# Editing a minibinder against sarcosine oxidase subunit gamma

The starting design was a 68-residue minibinder that laid its strands and loops across a loop and neighbouring strand of its target, bacterial sarcosine oxidase subunit gamma. None of these binders was made or tested, so all structures and binding effects are predictions.

Target sequence: MPEIVLTATPALAGTDLRFGENRIRSRDDLALVSVAVPLGAEDAVKDAFARAWSIDLPGSRDSTGSDEMRALRTTPDQMMVVFPHATPDAEPVVQAALGGAAYTTDQTDVWAVLELSGPGVRAALERLCPLDLSVAAFSEGAFARTVMEHMGALILRIGADRFLLMSARSSAGSFLHAVKTSFAYTTD

Starting binder sequence: HLEEEYLTFKIFRDGDSPYRVRVYDEDGRLVDESSNVNDYDLGDFELIDAWWDDDGNRNFKFLDRRYR

Modelled complex:
Amino acid sequence: MPEIVLTATPALAGTDLRFGENRIRSRDDLALVSVAVPLGAEDAVKDAFARAWSIDLPGSRDSTGSDEMRALRTTPDQMMVVFPHATPDAEPVVQAALGGAAYTTDQTDVWAVLELSGPGVRAALERLCPLDLSVAAFSEGAFARTVMEHMGALILRIGADRFLLMSARSSAGSFLHAVKTSFAYTTD
Amino acid sequence: HLEEEYLTFKIFRDGDSPYRVRVYDEDGRLVDESSNVNDYDLGDFELIDAWWDDDGNRNFKFLDRRYR
């Protein structure tokens, strides 16, 4: 009898859509790993991040790093690191890099990640969530937890007109549909 | 039994950023406000409804899960 083989499939796999000069693409290339700071260990974790990746710990509602390795402050004692990584071993890689200074958990399959870009990106997002995404109000590297179309979302500004949006994988189809619909309205 | 609280955020985008916000309860009472809508952490809220009102302001109705 052949066994049933279950494999993880990236949410929104292969999505790459254009709405005029605007673009929606899935970031299937990104791994996400949570990093929880043990009680009293903030300085040790700060030192580990500096040694591992030459980045500081992010402040509240903020991020550090670049497209190669980003850290987002998700709660006062927890970060999420986001980086290109094509294999399912992202958590062991992060754990080893941090030398055991923090608790790590793989989050890659928890989230669906979209990159949104273009001159109309803020207009489209402002239909979906209450955030003020104006350039002056939401600086490069700014990070927020918010709600879009009945769904919790994480939003990060990664460039002048570039954003990462992360939503629960279980809601990925609804998340994509809401973003597509909003771009369609604001492009035409 | 947990009680749910509903809040309506009225966002005023008629001026320069940062956008101001007024927060209303189910009875229509103003229960909070800010000169910057980004002062609110919405991570524990659930969006129930959204609309433009007659004055053109964007409204979001949330279920507030912070006080369960």
């Amino acid at each position: 009898m052949p066994e049933i083989v279950l494999t993880a499939t990236p949410a929104l796999a292969g999505t790459d859509l254009r709405f005029g000069e605007n673009r929606i693409r899935s970031r299937d290339d990104l791994a996400l790993v949570s990093v929880a700071v043990p009680l009293g260990a903030e300085d040790a974790v700060k030192d580990a991040f500096a040694r591992a990746w030459s980045i500081d710990l992010p402040g509240s509602r903020d991020s550090t790093g670049s497209d190669e390795m980003r850290a987002l402050r998700t709660t006062p004692d927890q970060m999420m690191v986001v980086f290109p990584h094509a294999t399912p071993d992202a958590e062991p890689v992060v754990q080893a890099a941090l030398g055991g200074a923090a608790y790590t958990t793989d989050q890659t399959d928890v989230w669906a990640v979209l990159e949104l870009s273009g001159p109309g990106v803020r207009a489209a997002l402002e239909r979906l969530c209450p955030l003020d995404l104006s350039v002056a109000a939401f600086s490069e590297g700014a990070f927020a937890r918010t709600v879009m179309e009945h769904m919790g979302a994480l939003i990060l500004r990664i460039g002048a007109d570039r954003f990462l949006l992360m939503s629960a994988r279980s809601s990925a189809g609804s998340f994509l549909h809401a973003v597509k619909t909003s771009f369609a309205y604001t492009t035409d | 039994h947990l009680e749910e609280e509903y809040l309506t955020f009225k966002i005023f985008r008629d001026g320069d950023s940062p956008y101001r916000v007024r927060v209303y309860d189910e009875d229509g009472r103003l229960v909070d406000e800010s000169s910057n809508v980004n002062d609110y952490d919405l991570g524990d809220f659930e969006l129930i409804d959204a609309w433009w009102d007659d004055d053109g302001n964007r409204n979001f109705k949330f279920l507030d899960r912070r006080y369960r």

Binder residues Ile11, Val37, Leu42, Phe60 and Phe62 gathered around target Pro130, while binder Leu47 rested against target Val147 and Glu149. Polar contacts accompanied this nonpolar patch. Binder Ser17, Tyr19 and Asn38 hydrogen-bonded to target Asp132, and binder Asp41 formed a salt bridge with target Arg145. Each variant was built from and compared with the best design so far, called the parent.

1. When introduced into the starting design, valine 37 to phenylalanine was predicted to impair binding. The valine had sat against target Pro130 and Asp132. The variant could not be placed reliably, so its contacts are unknown, but an aromatic ring may have been too bulky so close to the target loop. The starting design remained the parent.

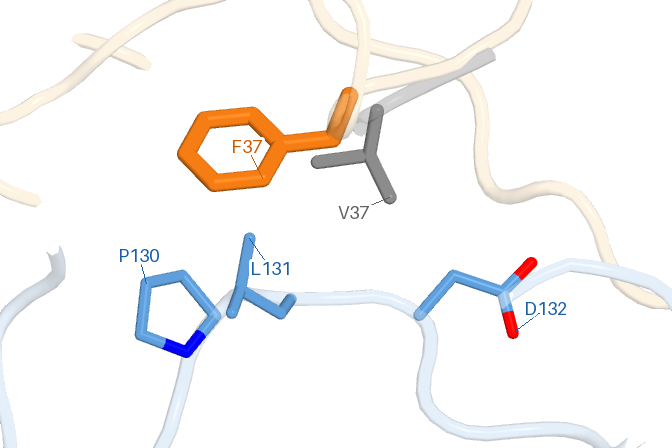
Valine 37 to phenylalanine beside target Pro130, Leu131 and Asp132, with the old side chain in gray, the new one in orange and target residues in blue. Only one of the repeated predictions is pictured each time, with dashes for its possible hydrogen bonds; a bond that most other predictions lack is treated as absent in the text.

2. With asparagine 38 to aspartate and phenylalanine 60 to asparagine, the binder was predicted to bind far less tightly. Binder Asn38 had hydrogen-bonded to the backbone of target Asp132, and Phe60 had covered target Leu128, Cys129 and Pro130. No dependable pose emerged. Aspartate would bring a negative charge near target Asp132, and asparagine would replace a broad nonpolar surface, so either edit could have been responsible. Neither was kept.

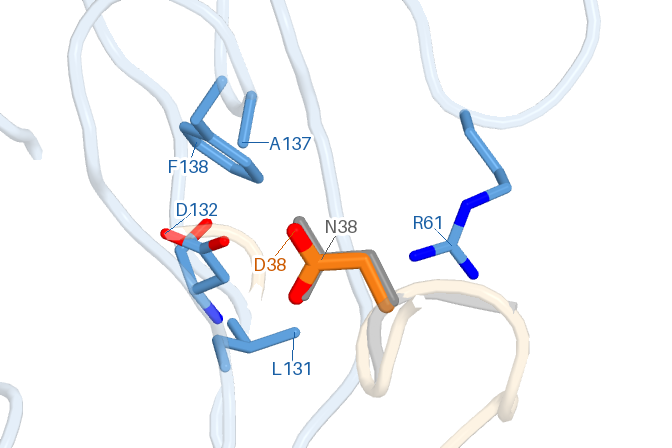
Asparagine 38 to aspartate near target Arg61, Leu131 and Asp132, with the variant laid onto the parent's pose.

3. Valine 37 to arginine, together with aspartate 41 to leucine, seemed to hurt predicted binding. The first edit put a long, charged side chain where valine had met target Pro130, and the second removed the acid that had paired with target Arg145. Both are plausible costs, although the variant's position on the target was too uncertain to confirm either. The parent was retained.

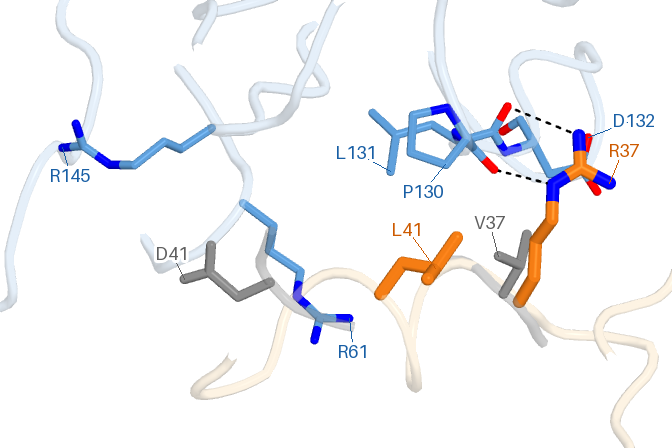
Valine 37 to arginine and aspartate 41 to leucine, with target Pro130, Asp132 and Arg145.

4. Predicted binding after tyrosine 40 to phenylalanine and phenylalanine 60 to leucine was stronger. Binder residue 40 only grazed target Arg61 in either form, and Leu60 kept target Pro130 while giving up Leu128 and Cys129. Elsewhere, binder Asp39 and Arg58 gained hydrogen bonds to target Arg61 and Glu149, respectively, while binder Arg13 and Tyr19 lost contacts. This mixed exchange does not clearly explain the gain. The variant became the parent, carrying both edits forward.

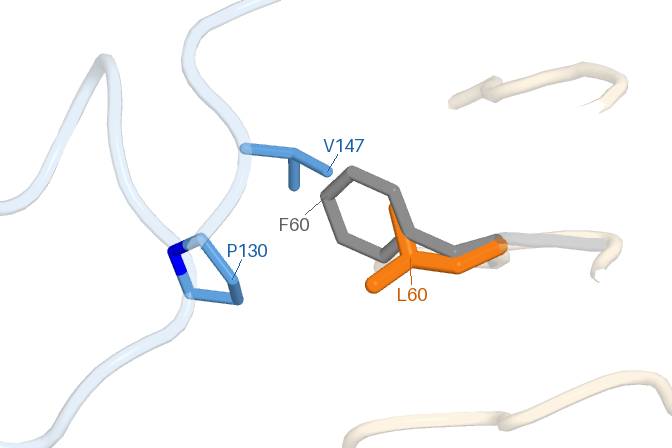
Phenylalanine 60 to leucine near target Pro130 and Val147, with the old binder laid onto the new pose.

5. When introduced together, arginine 13 to lysine and asparagine 38 to valine severely impaired modelled binding. Binder Arg13 and Asn38 had hydrogen-bonded to the target backbone at Glu126 and Asp132, respectively. Lysine has a shorter reach than arginine, and a valine side chain cannot hydrogen-bond, so both anchors may have suffered, though there was no trustworthy pose to check. The edits were dropped.

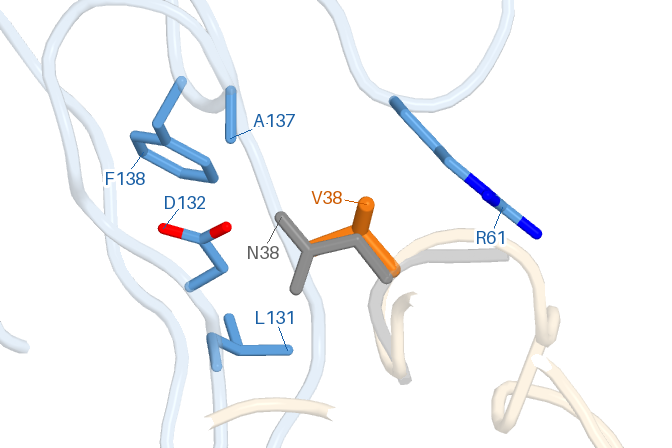
Asparagine 38 to valine near target Arg61, Leu131 and Asp132, with the variant superimposed on the parent's pose.

6. With leucine 47 to histidine and alanine 50 to leucine, the binder was expected to bind less tightly. His47 lay against target Val147 and His150 as the leucine had. Binder Ala50 had made a backbone hydrogen bond to target His150, whereas Leu50 only brushed that residue and target Leu128. The lost bond, or a more polar neighbour for target Val147, may have outweighed contacts gained elsewhere. The parent stayed unchanged.

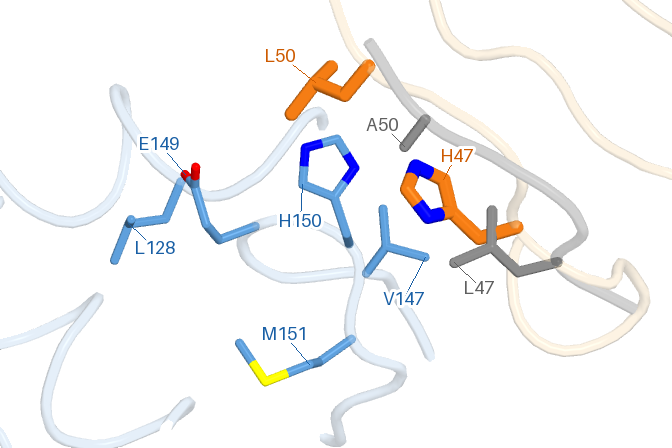
Leucine 47 to histidine and alanine 50 to leucine, with target Leu128, Val147 and His150.

7. Glycine 43 to phenylalanine seemed to help computed binding. The glycine, in a binder loop, had scarcely reached target Arg145. The new ring packed against target Trp111, Arg145, Gly152, Ala153 and Leu154, and neighbouring binder Leu42 gained a backbone-to-backbone hydrogen bond with target Arg145. The ring probably buried a largely nonpolar surface that had gone unused. This variant became the parent.

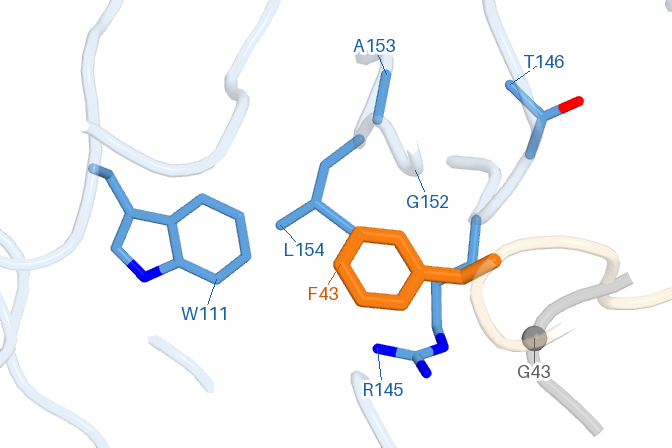
Glycine 43 to phenylalanine among target Trp111, Arg145, Gly152, Ala153 and Leu154.

8. Modelled binding after leucine 60 to phenylalanine and phenylalanine 62 to leucine was stronger. Where Leu60 had touched only target Pro130, the restored ring spanned target Arg127 through Pro130. Binder Leu62 preserved the contact with target Val147, and binder Arg13 gained a salt bridge to target Glu126. Positions 60 and 62 share one face of a binder strand, so a ring and a leucine may have fitted together better than the original pair of rings. Both edits passed into the new parent.

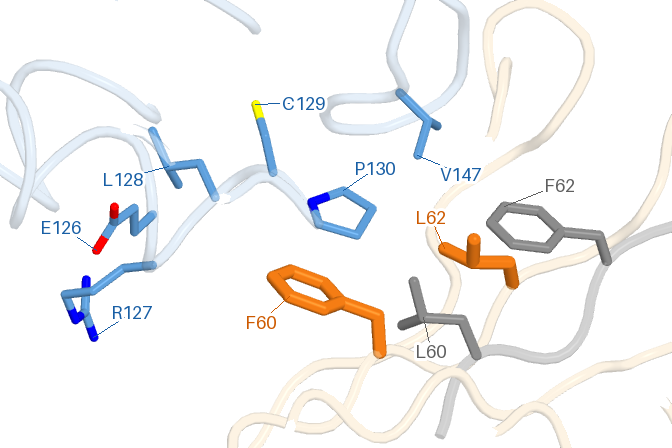
Leucine 60 to phenylalanine and phenylalanine 62 to leucine, with target Glu126 through Pro130 and Val147.

9. When introduced into this parent, phenylalanine 40 to leucine and leucine 62 to phenylalanine impaired predicted binding. Binder residue 40 stayed at the fringe of the interface, while Phe62 reached target Pro130 as well as Val147. Contacts were added, so they do not account for the decline. Crowding between binder Phe60 and Phe62 is possible, but the edit at 40 cannot be excluded. Neither edit was kept.

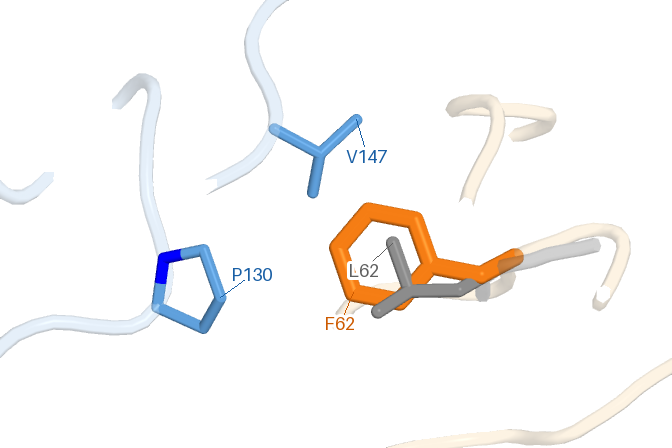
Leucine 62 to phenylalanine beside target Pro130 and Val147.

10. With serine 34 to aspartate and phenylalanine 45 to methionine, the modelled binder appeared to bind less tightly. Binder residue 34 had no consistent contact with the target before or after. Phe45 had rested on target Val147, whereas Met45 only skimmed it and target His150 through Gly152. A flexible chain may have covered this spot less well than a rigid ring, though an indirect effect of the added charge remains possible. The parent was retained.

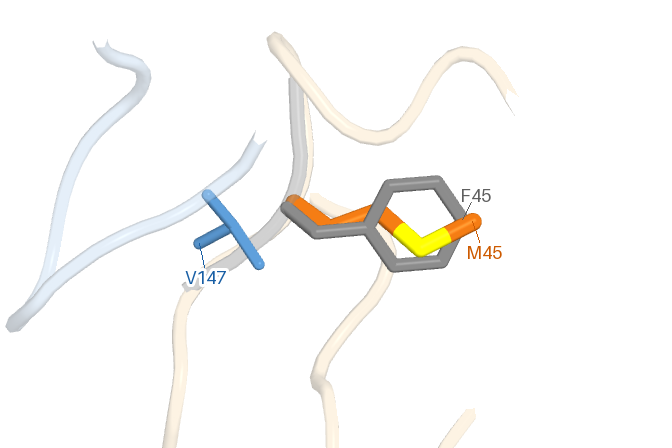
Phenylalanine 45 to methionine beside target Val147.

11. Leucine 42 to isoleucine seemed to hurt computed binding. Isoleucine still met target Pro130, Thr146 and Val147, but the backbone hydrogen bond to target Arg145 disappeared. So did those from binder Phe43 to target Gly152 and from binder Leu47 to target Glu149, although Leu47 found other contacts. Isoleucine branches closer to the main chain than leucine, which may have pushed the binder loop out of alignment. Leu42 was kept.

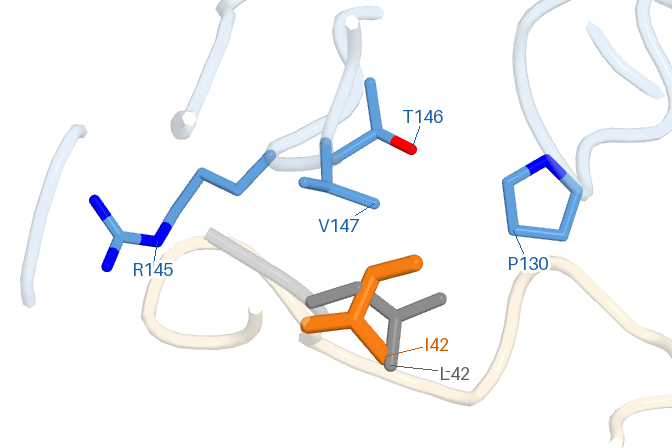
Leucine 42 to isoleucine with target Pro130, Arg145, Thr146 and Val147.

12. Predicted binding after leucine 42 to valine and phenylalanine 43 to leucine was much weaker. Val42 no longer reached target Pro130, and Leu43 fell short of target Trp111 and Leu154. Both positions also lost their backbone hydrogen bonds to the target. Shrinking adjacent side chains probably loosened the whole loop, though the share due to each is unknown. Both edits were discarded.

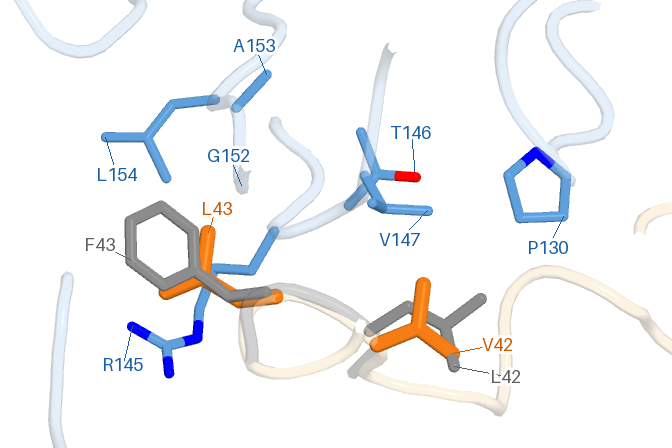
Leucine 42 to valine and phenylalanine 43 to leucine, with target Pro130, Arg145, Val147 and Leu154.

13. When introduced alone, leucine 62 to lysine was predicted to impair binding greatly. The lysine still lay against target Val147, but binder Leu42 lost its packing against target Thr146 and Val147, and binder Glu46 lost its hydrogen bond to target His150. Burying a charge is costly, and placing one in this nonpolar cluster probably unsettled its neighbours. The parent kept Leu62.

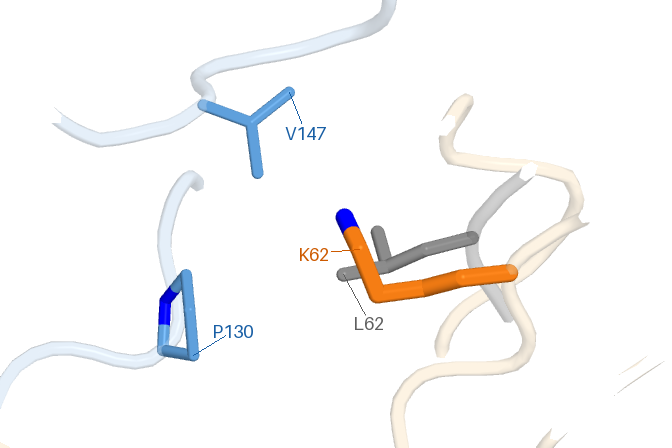
Leucine 62 to lysine beside target Pro130 and Val147.

14. With phenylalanine 43 to histidine, the binder was computed to bind less tightly. Histidine held on to target Arg145, Gly152 and Ala153 but lost Trp111 and Leu154, along with the backbone hydrogen bond to Gly152. Leucine at this position had lost the same contacts. The smaller, more polar ring apparently could not cover the most hydrophobic part of the site, and the edit was dropped.

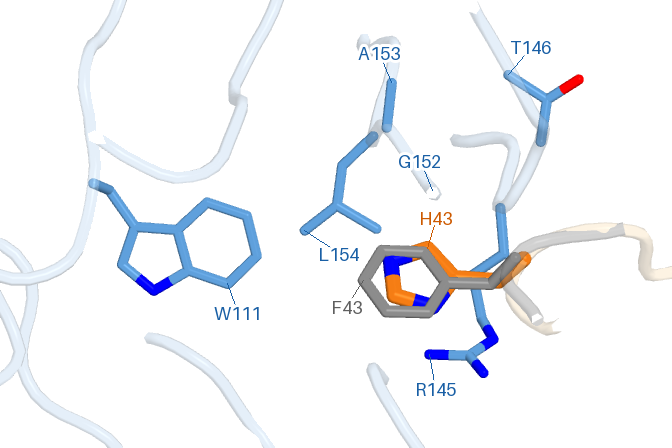
Phenylalanine 43 to histidine among target Trp111, Arg145, Gly152 and Leu154.

15. Leucine 47 to phenylalanine, combined with phenylalanine 60 to alanine, seemed to hurt predicted binding badly. Phe47 kept its hold on target Glu149 and added Leu128 and Val147. Ala60, however, hardly reached target Pro130 and left Arg127 through Cys129 behind, while binder Asn38 and Asp39 lost their backbone hydrogen bonds to target Arg61. Removing the ring at 60 looks the likelier cause, although no variant isolated it. The parent stayed unchanged.

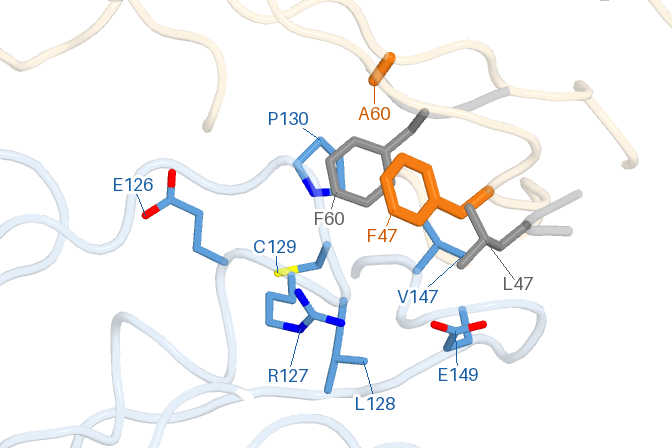
Leucine 47 to phenylalanine and phenylalanine 60 to alanine, with target Arg127 through Pro130, Val147 and Glu149.

16. Computed binding after phenylalanine 43 to tryptophan was about the same. Tryptophan covered the same target residues, including Trp111 and Leu154. The backbone hydrogen bond to target Gly152 was lost, and binder Asn38 gained a bond to the backbone of target Ala137. This suggests that nonpolar coverage mattered more here than the Gly152 bond, and that phenylalanine already supplied enough. The parent kept Phe43.

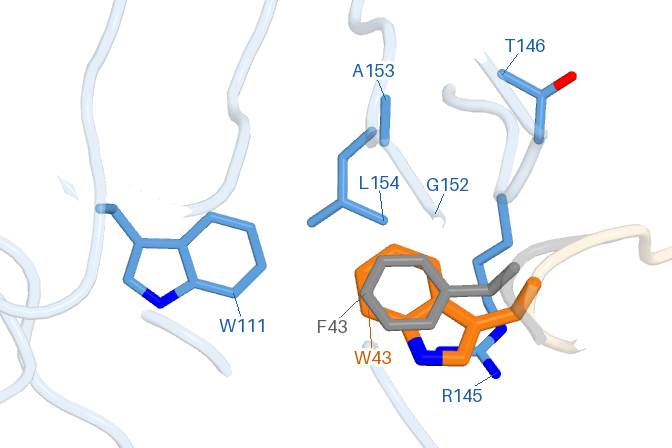
Phenylalanine 43 to tryptophan among target Trp111, Arg145, Gly152 and Leu154.

The best design overall was variant 8, which had a confidently modelled interface and was predicted to bind far better than the starting design. It carried tyrosine 40 to phenylalanine, glycine 43 to phenylalanine and phenylalanine 62 to leucine, with position 60 back at its original phenylalanine.

Final binder sequence: HLEEEYLTFKIFRDGDSPYRVRVYDEDGRLVDESSNVNDFDLFDFELIDAWWDDDGNRNFKLLDRRYR

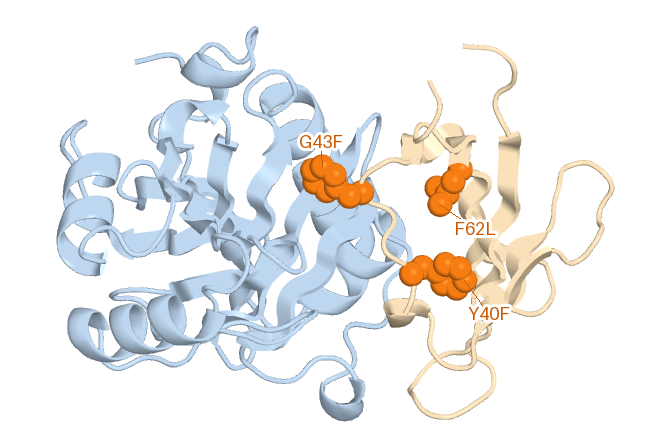
The whole final complex, with the target in pale blue, the binder in pale orange and side chains that differ from the start as orange spheres.

The predictions favored a binder that covered target Pro130 and Val147 with nonpolar side chains and extended that cover to target Trp111 and Leu154. Single edits gave the clearest guidance. Binder position 43 wanted a large hydrophobic ring, either phenylalanine or tryptophan, over glycine or histidine. Position 42 did better with leucine than isoleucine, probably because leucine allowed backbone pairing with target Arg145, and position 62 strongly preferred leucine to lysine.

Paired edits gave less certain guidance. They favored a sizeable nonpolar residue at binder position 60, best as phenylalanine alongside Leu62, and supported keeping Val37, Phe45 and Leu47. Around that core, the best design retained polar anchors from binder Arg13 to target Glu126, from binder Ser17, Tyr19 and Asn38 to target Asp132, and from binder Asp41 to target Arg145. The predictions argued against charge in the nonpolar cluster, extra bulk at 37, branching next to the backbone at 42, small or polar residues at 60, and replacing Asn38.